Side-chain mutations in an antibody Fv modelled against the ATPase YchF

The starting design was an antibody Fv that sat with its long CDR-H3 along the strands of its target, a sequence from the bacterial ribosome-binding ATPase YchF that may represent a single domain.

Target sequence: MLGLISFLTAGEPEVRAWTIRRGTHAVDAAGAIHSDIRRGFIRAETVSYDHFREAGNMAKAKEKGWVRLEGKDYVVQDGDMLLFRFNV

Starting design: VH: EVQLVESGGGLVQPGGSLRLSCAASGFTIDEHFIHWVRQAPGKGLEWVAYIFQEQNLISYADSVKGRFTISADTSKNTAYLQMNSLRAEDTAVYYCARNIEYYYPYDVVGDDDDGDYWGQGTLVTVSS VL: DIQMTQSPSSLSASVGDRVTITCRASQSIFHLFAWYQQKPGKAPKLLIYSASTLDSGVPSRFSGSRSGTDFTLTISSLQPEDFATYYCQQASIDGSTFGQGTKVEIK

Structure prediction before any mutation:
């Protein structure tokens, strides 16, 4: 059974939603944005949807201790707010 | 503080071998891309290779493929460049670097130390 | 294989001049583009990453811009400490490529 979920990225000027299959790993979710982000994936800084709503932005969520540092094999949850760190 | 220190440079004859070391401190080497960049005397910068140990990613410039091997030893927090079949044109100062890491979204600054770090360089001279 | 063509190879300017250095990529690249400054006997120093973002501590007289495959470094008012060689750099799936450098000499 394959369902679709969304993760979010919060850049200026907008929050953007990205559609992925349920069970997608963070490294492959990065690939939905661009193959270079997937290839150079280091980690995903992750905040749940509910915590991001309360904090208002990633910096505030970090101050509250709600940012998780997730590796390539993390299974993305519906509504996750992600900040990708990568290099090449 | 983040530091990278190269060692192992020296004088070597054409066809010879040399192993360079890049000792890292202040961070865990296997979690970052580590690059070797060289600069021949009076010339520009030339990228040589990178390793990202955590994901077993390695890449080489065409000019060194088949002759150079990049590796890392996590227990020593050190990257290596094994240089074989050296040629006169390999003469250069060799830098190791942990270049600045990128974020997506690009307008958001991460919370980790994401600076750009270079070692002091080590000179390799290939001469008969 | 991506080539970075940097121009000019050298220039001379007076303190206070506006200086512009250009790099052209041989094909379209993602946002992994940087400018470096290098002084004699020193390792390169990052100035600008992501084409237009200043690295921490870099003076605001430096700026970067992009138009398609053309990338520009501008020094709005040249200072004596800006005597250096400047390199553009791109990164991609296949590795990294530097431009050949631009030597900036102060008159």
């Amino acid at each position: 059974m394959l369902g679709l979920i969304s993760f979010l990225t919060a850049g200026e000027p907008e929050v953007r939603a990205w559609t992925i299959r349920r069970g997608t790993h963070a490294v492959d979710a990065a690939g939905a944005i661009h193959s270079d982000i997937r290839r150079g994936f280091i980690r995903a800084e992750t905040v749940s949807y509910d915590h991001f709503r309360e904090a208002g932005n990633m910096a505030k969520a970090k101050e509250k201790g709600w940012v998780r540092l997730e590796g390539k094999d993390y299974v993305v949850q519906d509504g996750d707010m992600l900040l990708f760190r990568f290099n090449v | 503080e983040v530091q990278l220190v190269e060692s192992g440079g020296g004088l070597v004859q054409p066809g010879g071998s040399l192993r360079l070391s890049c000792a890292a401190s202040g961070f865990t080497i296997d979690e970052h891309f580590i690059h070797w960049v060289r600069q021949a005397p009076g010339k520009g910068l030339e990228w040589v290779a990178y390793i990202f140990q955590e994901q077993n990613l390695i890449s080489y410039a065409d000019s060194v493929k088949g002759r150079f091997t990049i590796s890392a030893d996590t227990s020593k927090n050190t990257a290596y460049l094994q240089m074989n079949s050296l040629r006169a044109e390999d003469t250069a100062v060799y830098y190791c670097a942990r270049n600045i890491e990128y974020y997506y979204p690009y307008d958001v600054v991460g919370d980790d130390d994401d600076g750009d770090y270079w070692g002091q360089g080590t000179l390799v001279t290939v001469s008969s | 294989d991506i080539q970075m063509t940097q121009s000019p190879s050298s220039l001379s300017a007076s303190v206070g001049d506006r200086v512009t250095i250009t790099c052209r990529a041989s094909q379209s690249i993602f946002h992994l583009f940087a400018w470096y400054q290098q002084k004699p006997g020193k390792a390169p120093k990052l100035l600008i990453y992501s084409a237009s973002t200043l690295d921490s501590g870099v003076p605001s007289r430096f700026s970067g811009s992009r138009s398609g495959t053309d990338f520009t470094l501008t020094i709005s008012s040249l200072q004596p400490e800006d005597f250096a060689t400047y390199y553009c750099q791109q990164a991609s799936i296949d590795g990294s490529t530097f431009g050949q450098g631009t030597k900036v000499e102060i008159k």

All structures and outcomes described here came from computation, and none was measured in the laboratory. Numbering is sequential along each chain and follows no antibody scheme. Binder residues are marked VH or VL, and unmarked residues belong to the target.

In the starting model, VH Y102 and VH Y104 made backbone hydrogen bonds to F86 and F84, while VH E101 formed a salt bridge with R85. CDR-H1 and CDR-H2 lay near G40 to R43 and the terminal V88, and VL reached the helical region around I37 and R39. Each trial was built on and compared with the baseline, the best design up to that point.

1. VH E31->K/VL F30->A reversed a CDR-H1 charge that had paired with R43 and removed a CDR-L1 ring resting on H34 and I37. The predicted hold on the target loosened, and the starting design remained the baseline. The variant could not be placed reliably, so repulsion from R43 and lost aromatic packing were only candidate explanations.

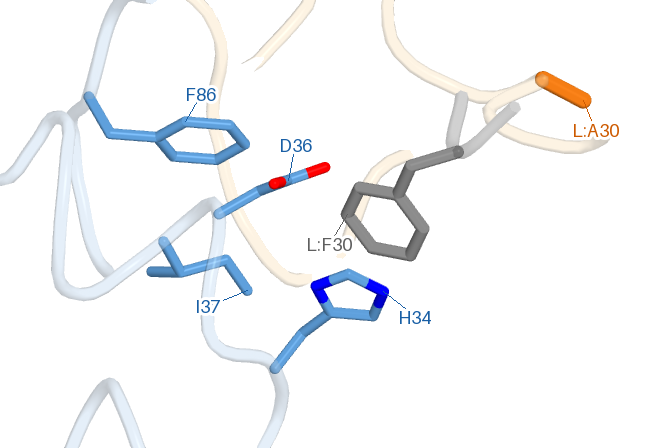
VL F30->A near H34, D36 and I37, with the old side chain gray, the new one orange and target residues blue, as in all close-ups. Throughout, dashed lines are the polar contacts of just the one model drawn; the description keeps to bonds found in a majority of the models.

2. VH F52->L/VH Y103->F altered a CDR-H2 ring lying against I42 and a CDR-H3 tyrosine that touched L83 and R85 and hydrogen-bonded to the latter. Per the model, the pair probably lowered affinity, and it was dropped. No dependable structure emerged to show whether reduced cover of I42 or the missing hydroxyl mattered more.

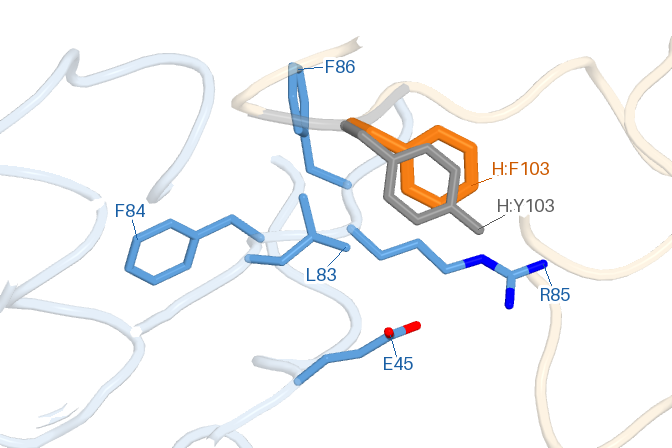
VH Y103->F beside L83 and R85.

3. VH Y103->F/VH Y106->L removed the same hydroxyl and replaced a CDR-H3 ring that met F86. The variant was predicted to bind about equally and was not kept. VH F103 still touched L83 and R85 without the hydrogen bond, while VH L106 made no lasting contact. Both lost interactions seemed dispensable, which made VH F52->L the likelier liability in trial 2.

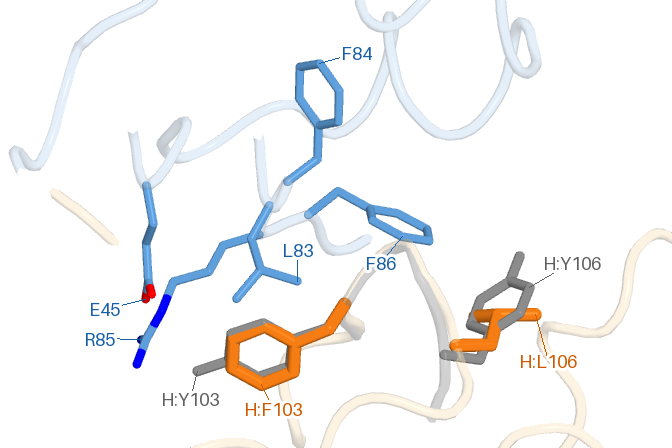
VH Y103->F/VH Y106->L along the strand from L83 to F86.

4. VH Q55->N/VH D107->G shortened a CDR-H2 amide that bonded to the F41 backbone and touched K72, and removed a CDR-H3 carboxylate that lay against G11 and E12 and bonded to the E12 backbone. The modelled hold tightened greatly, and the variant became the baseline. VH N55 preserved the glutamine's contacts, whereas VH G107 had no stable partner. Elsewhere, VH P105 gained L83 and VH E31 lost its salt bridge with R43. Glycine may have let the loop settle or removed an unfavorable charge near E12, but neither mutation was tested alone.

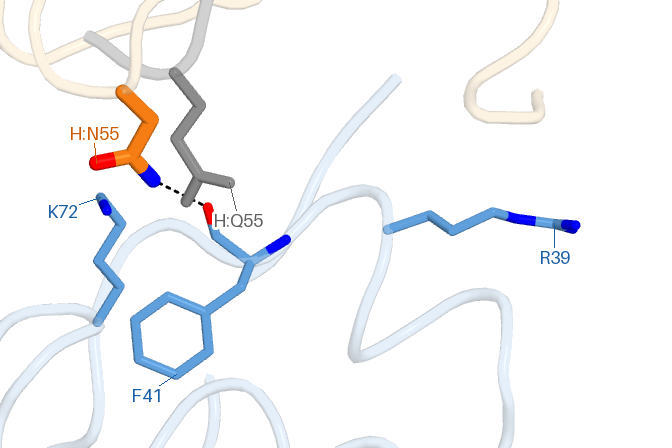
VH Q55->N near F41 and K72.

5. VH F52->L/VH N99->Q again replaced the ring on I42, and lengthened a CDR-H3 residue whose backbone bonded to N87. Computed affinity fell sharply, so the baseline stood. The model gave no trustworthy arrangement of the complex. A second loss involving VH L52 suggested that I42 suits an aromatic partner, although the glutamine could also have contributed.

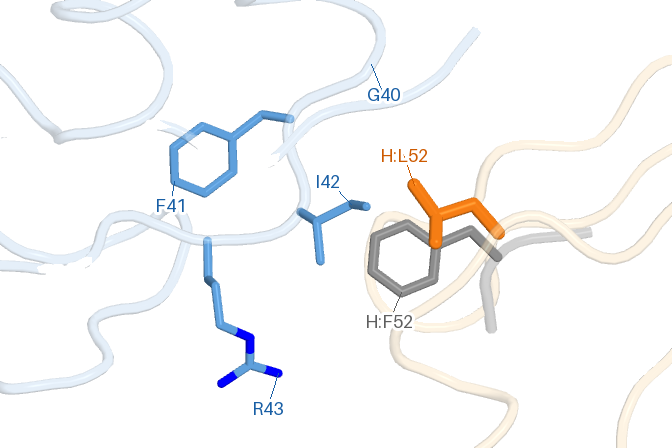
VH F52->L beside G40, F41 and I42.

6. VH N55->S/VH N99->T put small hydroxyl residues at the CDR-H2 contact with F41 and K72 and the CDR-H3 contact with N87. The variant was expected to bind about as well as the baseline and was set aside. VH S55 only grazed its partners, while VH T99 kept the backbone bond and added a side-chain hydrogen bond to N87. The loss and gain may have cancelled, or both may have been minor.

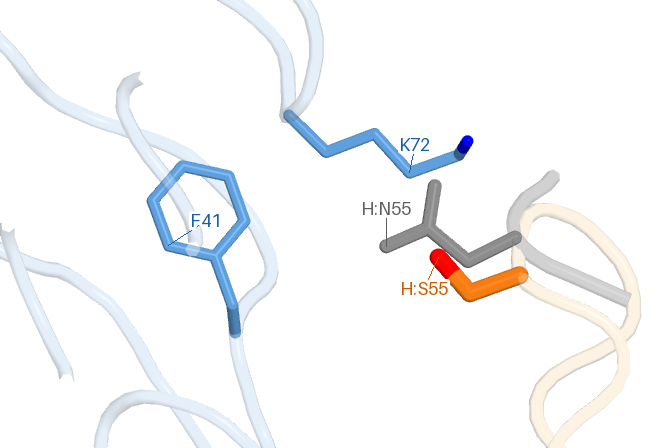
VH N55->S with F41 and K72.

7. VH P105->R/VL L32->Y changed a CDR-H3 proline nestled against T9, A10, G11 and L83, and a CDR-L1 leucine touching F86. The predicted hold loosened greatly, and both mutations were discarded. No reliable contacts could be assigned. A long, charged arginine would plausibly fit poorly in the compact proline site, but the tyrosine's share was unknown.

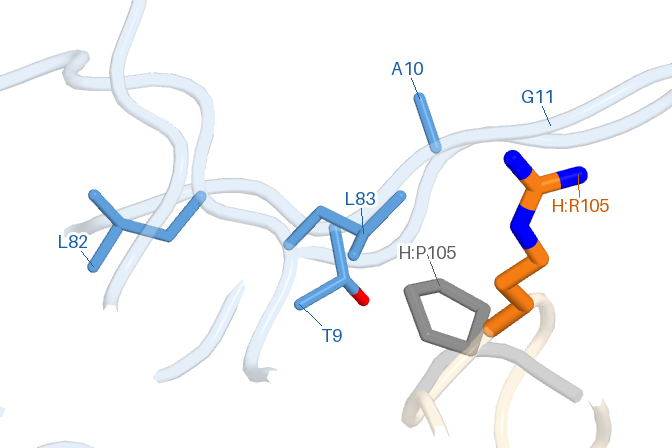
VH P105->R against T9, A10, G11 and L83.

8. VH F33->Y/VH P105->L added a hydroxyl to a CDR-H1 ring set among G40, I42, N87 and V88, and exchanged the same proline for a nonpolar residue. Per the model, affinity probably dropped steeply, and the baseline was retained. The binding geometry was uncertain. If the proline's loss was responsible, hydrophobicity could not substitute for its shape and backbone constraint, though crowding by the new hydroxyl was also possible.

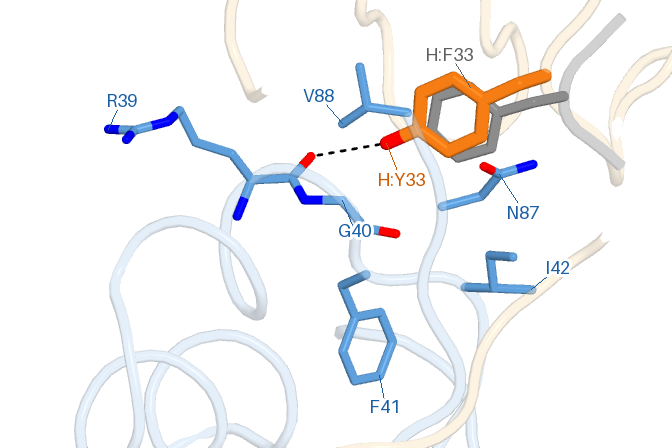
VH F33->Y among G40, I42, N87 and V88.

9. VH E54->F/VL F30->I replaced a CDR-H2 glutamate, salt-bridged to R43 in this baseline, and the ring over H34, D36 and I37. The variant was predicted to bind far worse and was rejected. VH F54 lay against F41, I42 and K72, with a backbone hydrogen bond to K72, while VL I30 merely brushed D36. VH N55 gained a bond to the R39 backbone but left K72, VH F33 left I42, and VH D111 lost a salt bridge with R85. The new packing apparently could not repay the lost charge pairs and aromatic contacts.

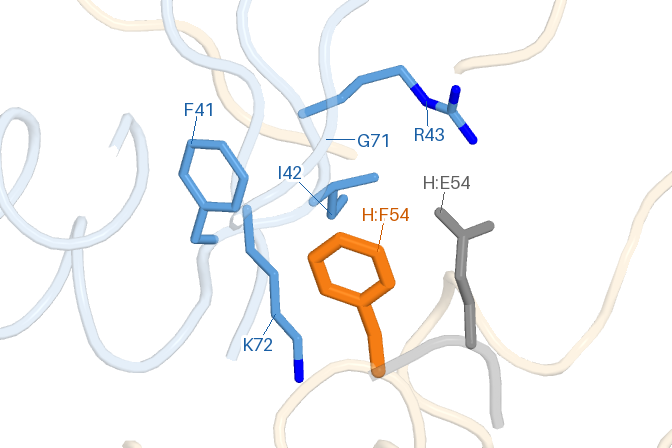
VH E54->F near F41, I42, R43 and K72.

10. VH I100->W/VL F30->S enlarged a CDR-H3 residue that bonded to N87 through its backbone, and made the contact with H34, D36 and I37 small and polar. The computed hold weakened greatly, leaving the baseline in place. The complex could not be modelled with confidence. Alanine, isoleucine and serine at VL position 30 had all appeared in losing pairs, which suggested a need for the ring without isolating it.

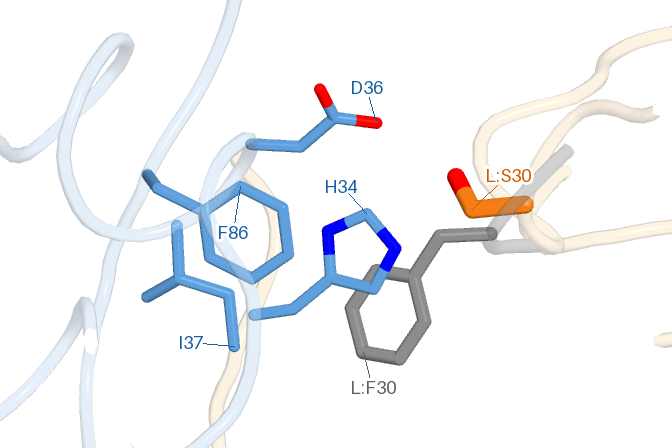
VL F30->S near H34, D36 and I37, with the variant superimposed on the earlier design's pose.

11. VL A91->V/VL I93->W enlarged two CDR-L3 residues, the first touching V88 and the second both R39 and V88. Per the model, the pair probably did not alter affinity, and it was not adopted. VL V91 still met V88, and VL W93 retained only R39. VH H35 gained a hydrogen bond to N87 and VH D114 a salt bridge with R85. This region seemed to tolerate bulk without rewarding it.

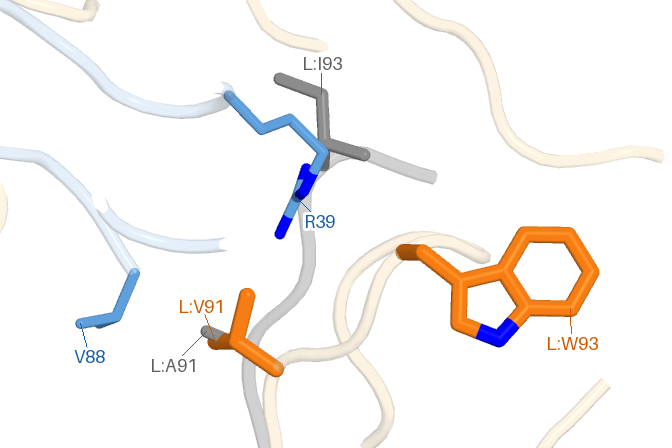
VL A91->V/VL I93->W near R39 and V88, with the old binder superimposed on the new pose.

12. VH Y103->L/VL L32->F exchanged the aromatic residue on L83 and R85 for an aliphatic one, and did the reverse beside F86. The variant was predicted to bind better and became the baseline. VH L103 kept both contacts, VL F32 reached V88 as well as F86, and VH D114 replaced VH D111 in a salt bridge with R85. Leucine appeared sufficient on the strand, and phenylalanine may have covered the target's nonpolar terminus more fully, but the gain belonged to the pair.

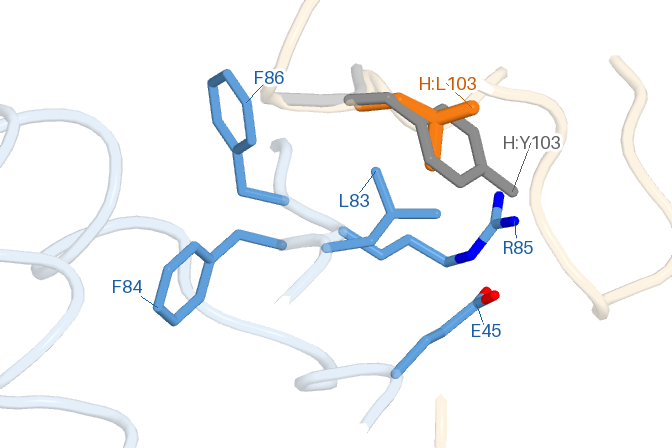
VH Y103->L beside L83 and R85.

13. VH Y102->T/VL F32->S removed the CDR-H3 ring that lay on F86, at a position also bonded to its backbone, and the new ring spanning F86 and V88. The modelled hold loosened, and neither mutation was kept. VH T102 preserved both the backbone bond and contact with F86, but VL S32 touched only V88. Thinner nonpolar cover of F86 was the likely cost.

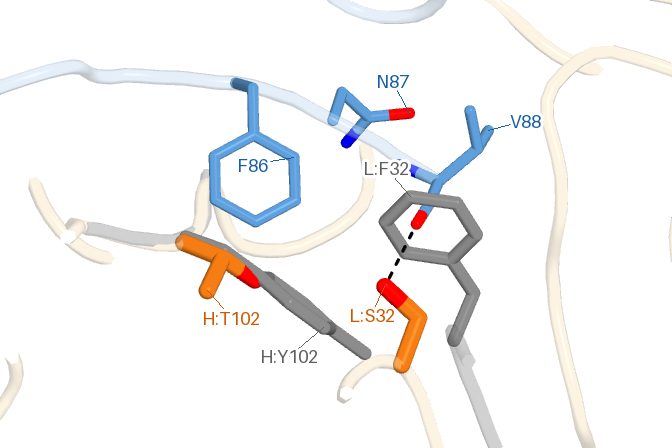
VH Y102->T/VL F32->S around F86, N87 and V88.

14. VH G110->Y/VL S92->E changed a CDR-H3 glycine whose backbone bonded to K62 and a CDR-L3 serine in marginal contact with V88. Computed affinity was essentially unaltered, and the baseline stayed. VH Y110 hydrogen-bonded to E45 and rested against M58, K62 and L83, VH D111 gained a salt bridge with K62, and VL E92 remained peripheral. The added contacts did not explain the neutral result.

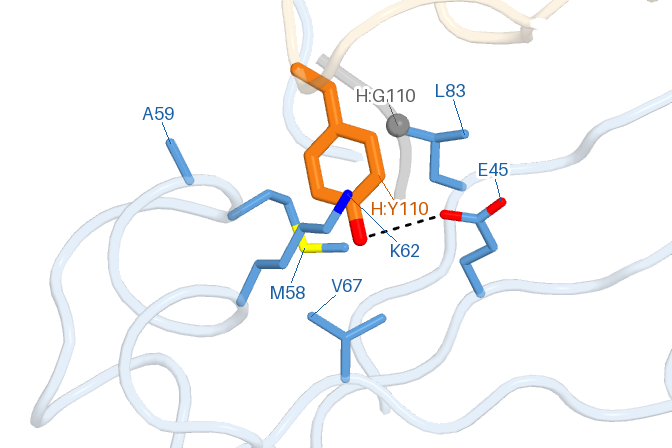
VH G110->Y near E45, M58, K62 and L83, with the old binder superimposed on the new pose.

15. VH F33->L/VH L57->M replaced the ring among G40, I42, N87 and V88, and a CDR-H2 leucine that skimmed R39. The variant was expected to bind worse and was dropped. VH L33 kept only N87 and V88, and VH E54 lost its salt bridge with R43. These losses presumably outweighed the contacts gained by VH M57 with R39, VH F52 with G40 and VH N55 with the R39 backbone.

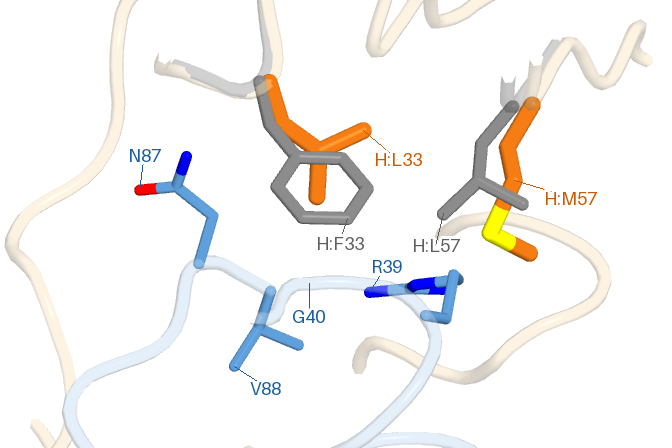
VH F33->L/VH L57->M near R39, G40, N87 and V88, with the old binder superimposed on the new pose.

16. VH P105->F/VH V108->W put large aromatics in place of the proline on T9, A10, G11 and L83 and a CDR-H3 valine that also touched L83. The predicted hold slackened greatly, and the baseline was unchanged. No convincing placement was found. Crowding near L83 was plausible, and the large losses in every variant lacking VH P105 pointed to a need for proline itself.

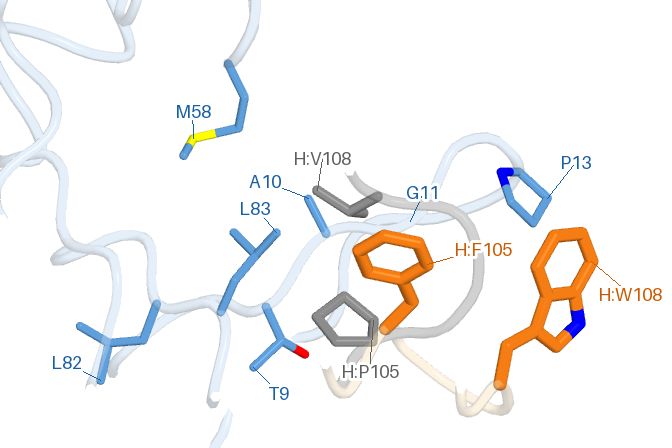
VH P105->F/VH V108->W near T9, A10, G11, M58 and L83.

17. VH I29->V/VH V108->T trimmed a CDR-H1 residue with no persistent target contact and replaced the valine on L83 with a polar residue of similar shape. Per the model, the pair probably boosted affinity, and it was carried forward. VH V29 still had no steady partner, VH T108 stayed against L83, and VH D111 gained a salt bridge with K62. The mutated residues' own contacts did not explain the gain, which may have reflected a small adjustment of the loops.

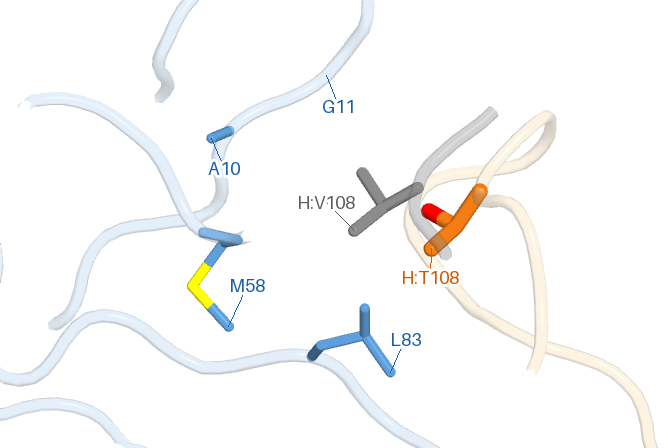
VH V108->T near A10, G11, M58 and L83.

The best design overall came from trial 17 and carried VH I29->V/VH Q55->N/VH Y103->L/VH D107->G/VH V108->T/VL L32->F. It was predicted to bind far better than the starting design, and its interface was modelled with confidence.

Final design: VH: EVQLVESGGGLVQPGGSLRLSCAASGFTVDEHFIHWVRQAPGKGLEWVAYIFQENNLISYADSVKGRFTISADTSKNTAYLQMNSLRAEDTAVYYCARNIEYLYPYGTVGDDDDGDYWGQGTLVTVSS VL: DIQMTQSPSSLSASVGDRVTITCRASQSIFHFFAWYQQKPGKAPKLLIYSASTLDSGVPSRFSGSRSGTDFTLTISSLQPEDFATYYCQQASIDGSTFGQGTKVEIK

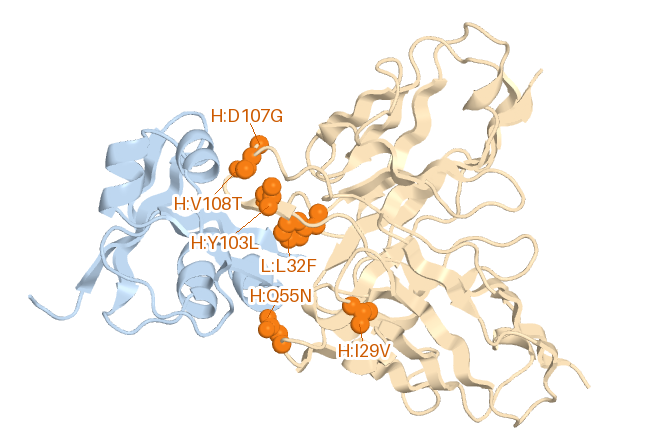
The whole final complex, with the target pale blue, the binder pale orange and side chains that differ from the start as orange spheres.

The predictions favored a binder whose CDR-H3 pairs with the backbone of F84 and F86, with VH Y104 reaching T9, W18, I33 and I37 and a proline at VH 105 lying against T9 to G11 and L83. Leucine sufficed at VH 103, while asparagine at VH 55, glycine at VH 107 and threonine at VH 108 accompanied gains. Aromatic rings appeared preferable at VH 33 and VH 52 around I42, at VH 102 and VL 32 around F86, and at VL 30 beside H34. Acidic side chains met the target's basic ones: VH E54 at R43, VH E101 and VH D114 at R85, VH D111 at K62, and VL D94 at R39. Although mutations were only ever tested in pairs, the predictions argued against replacing the proline, shrinking those rings, giving up the acid at VH 54, or placing tryptophan at VH 100 or VH 108. Extra bulk in CDR-L3 or at VH 110 brought no predicted advantage, even where it added contacts.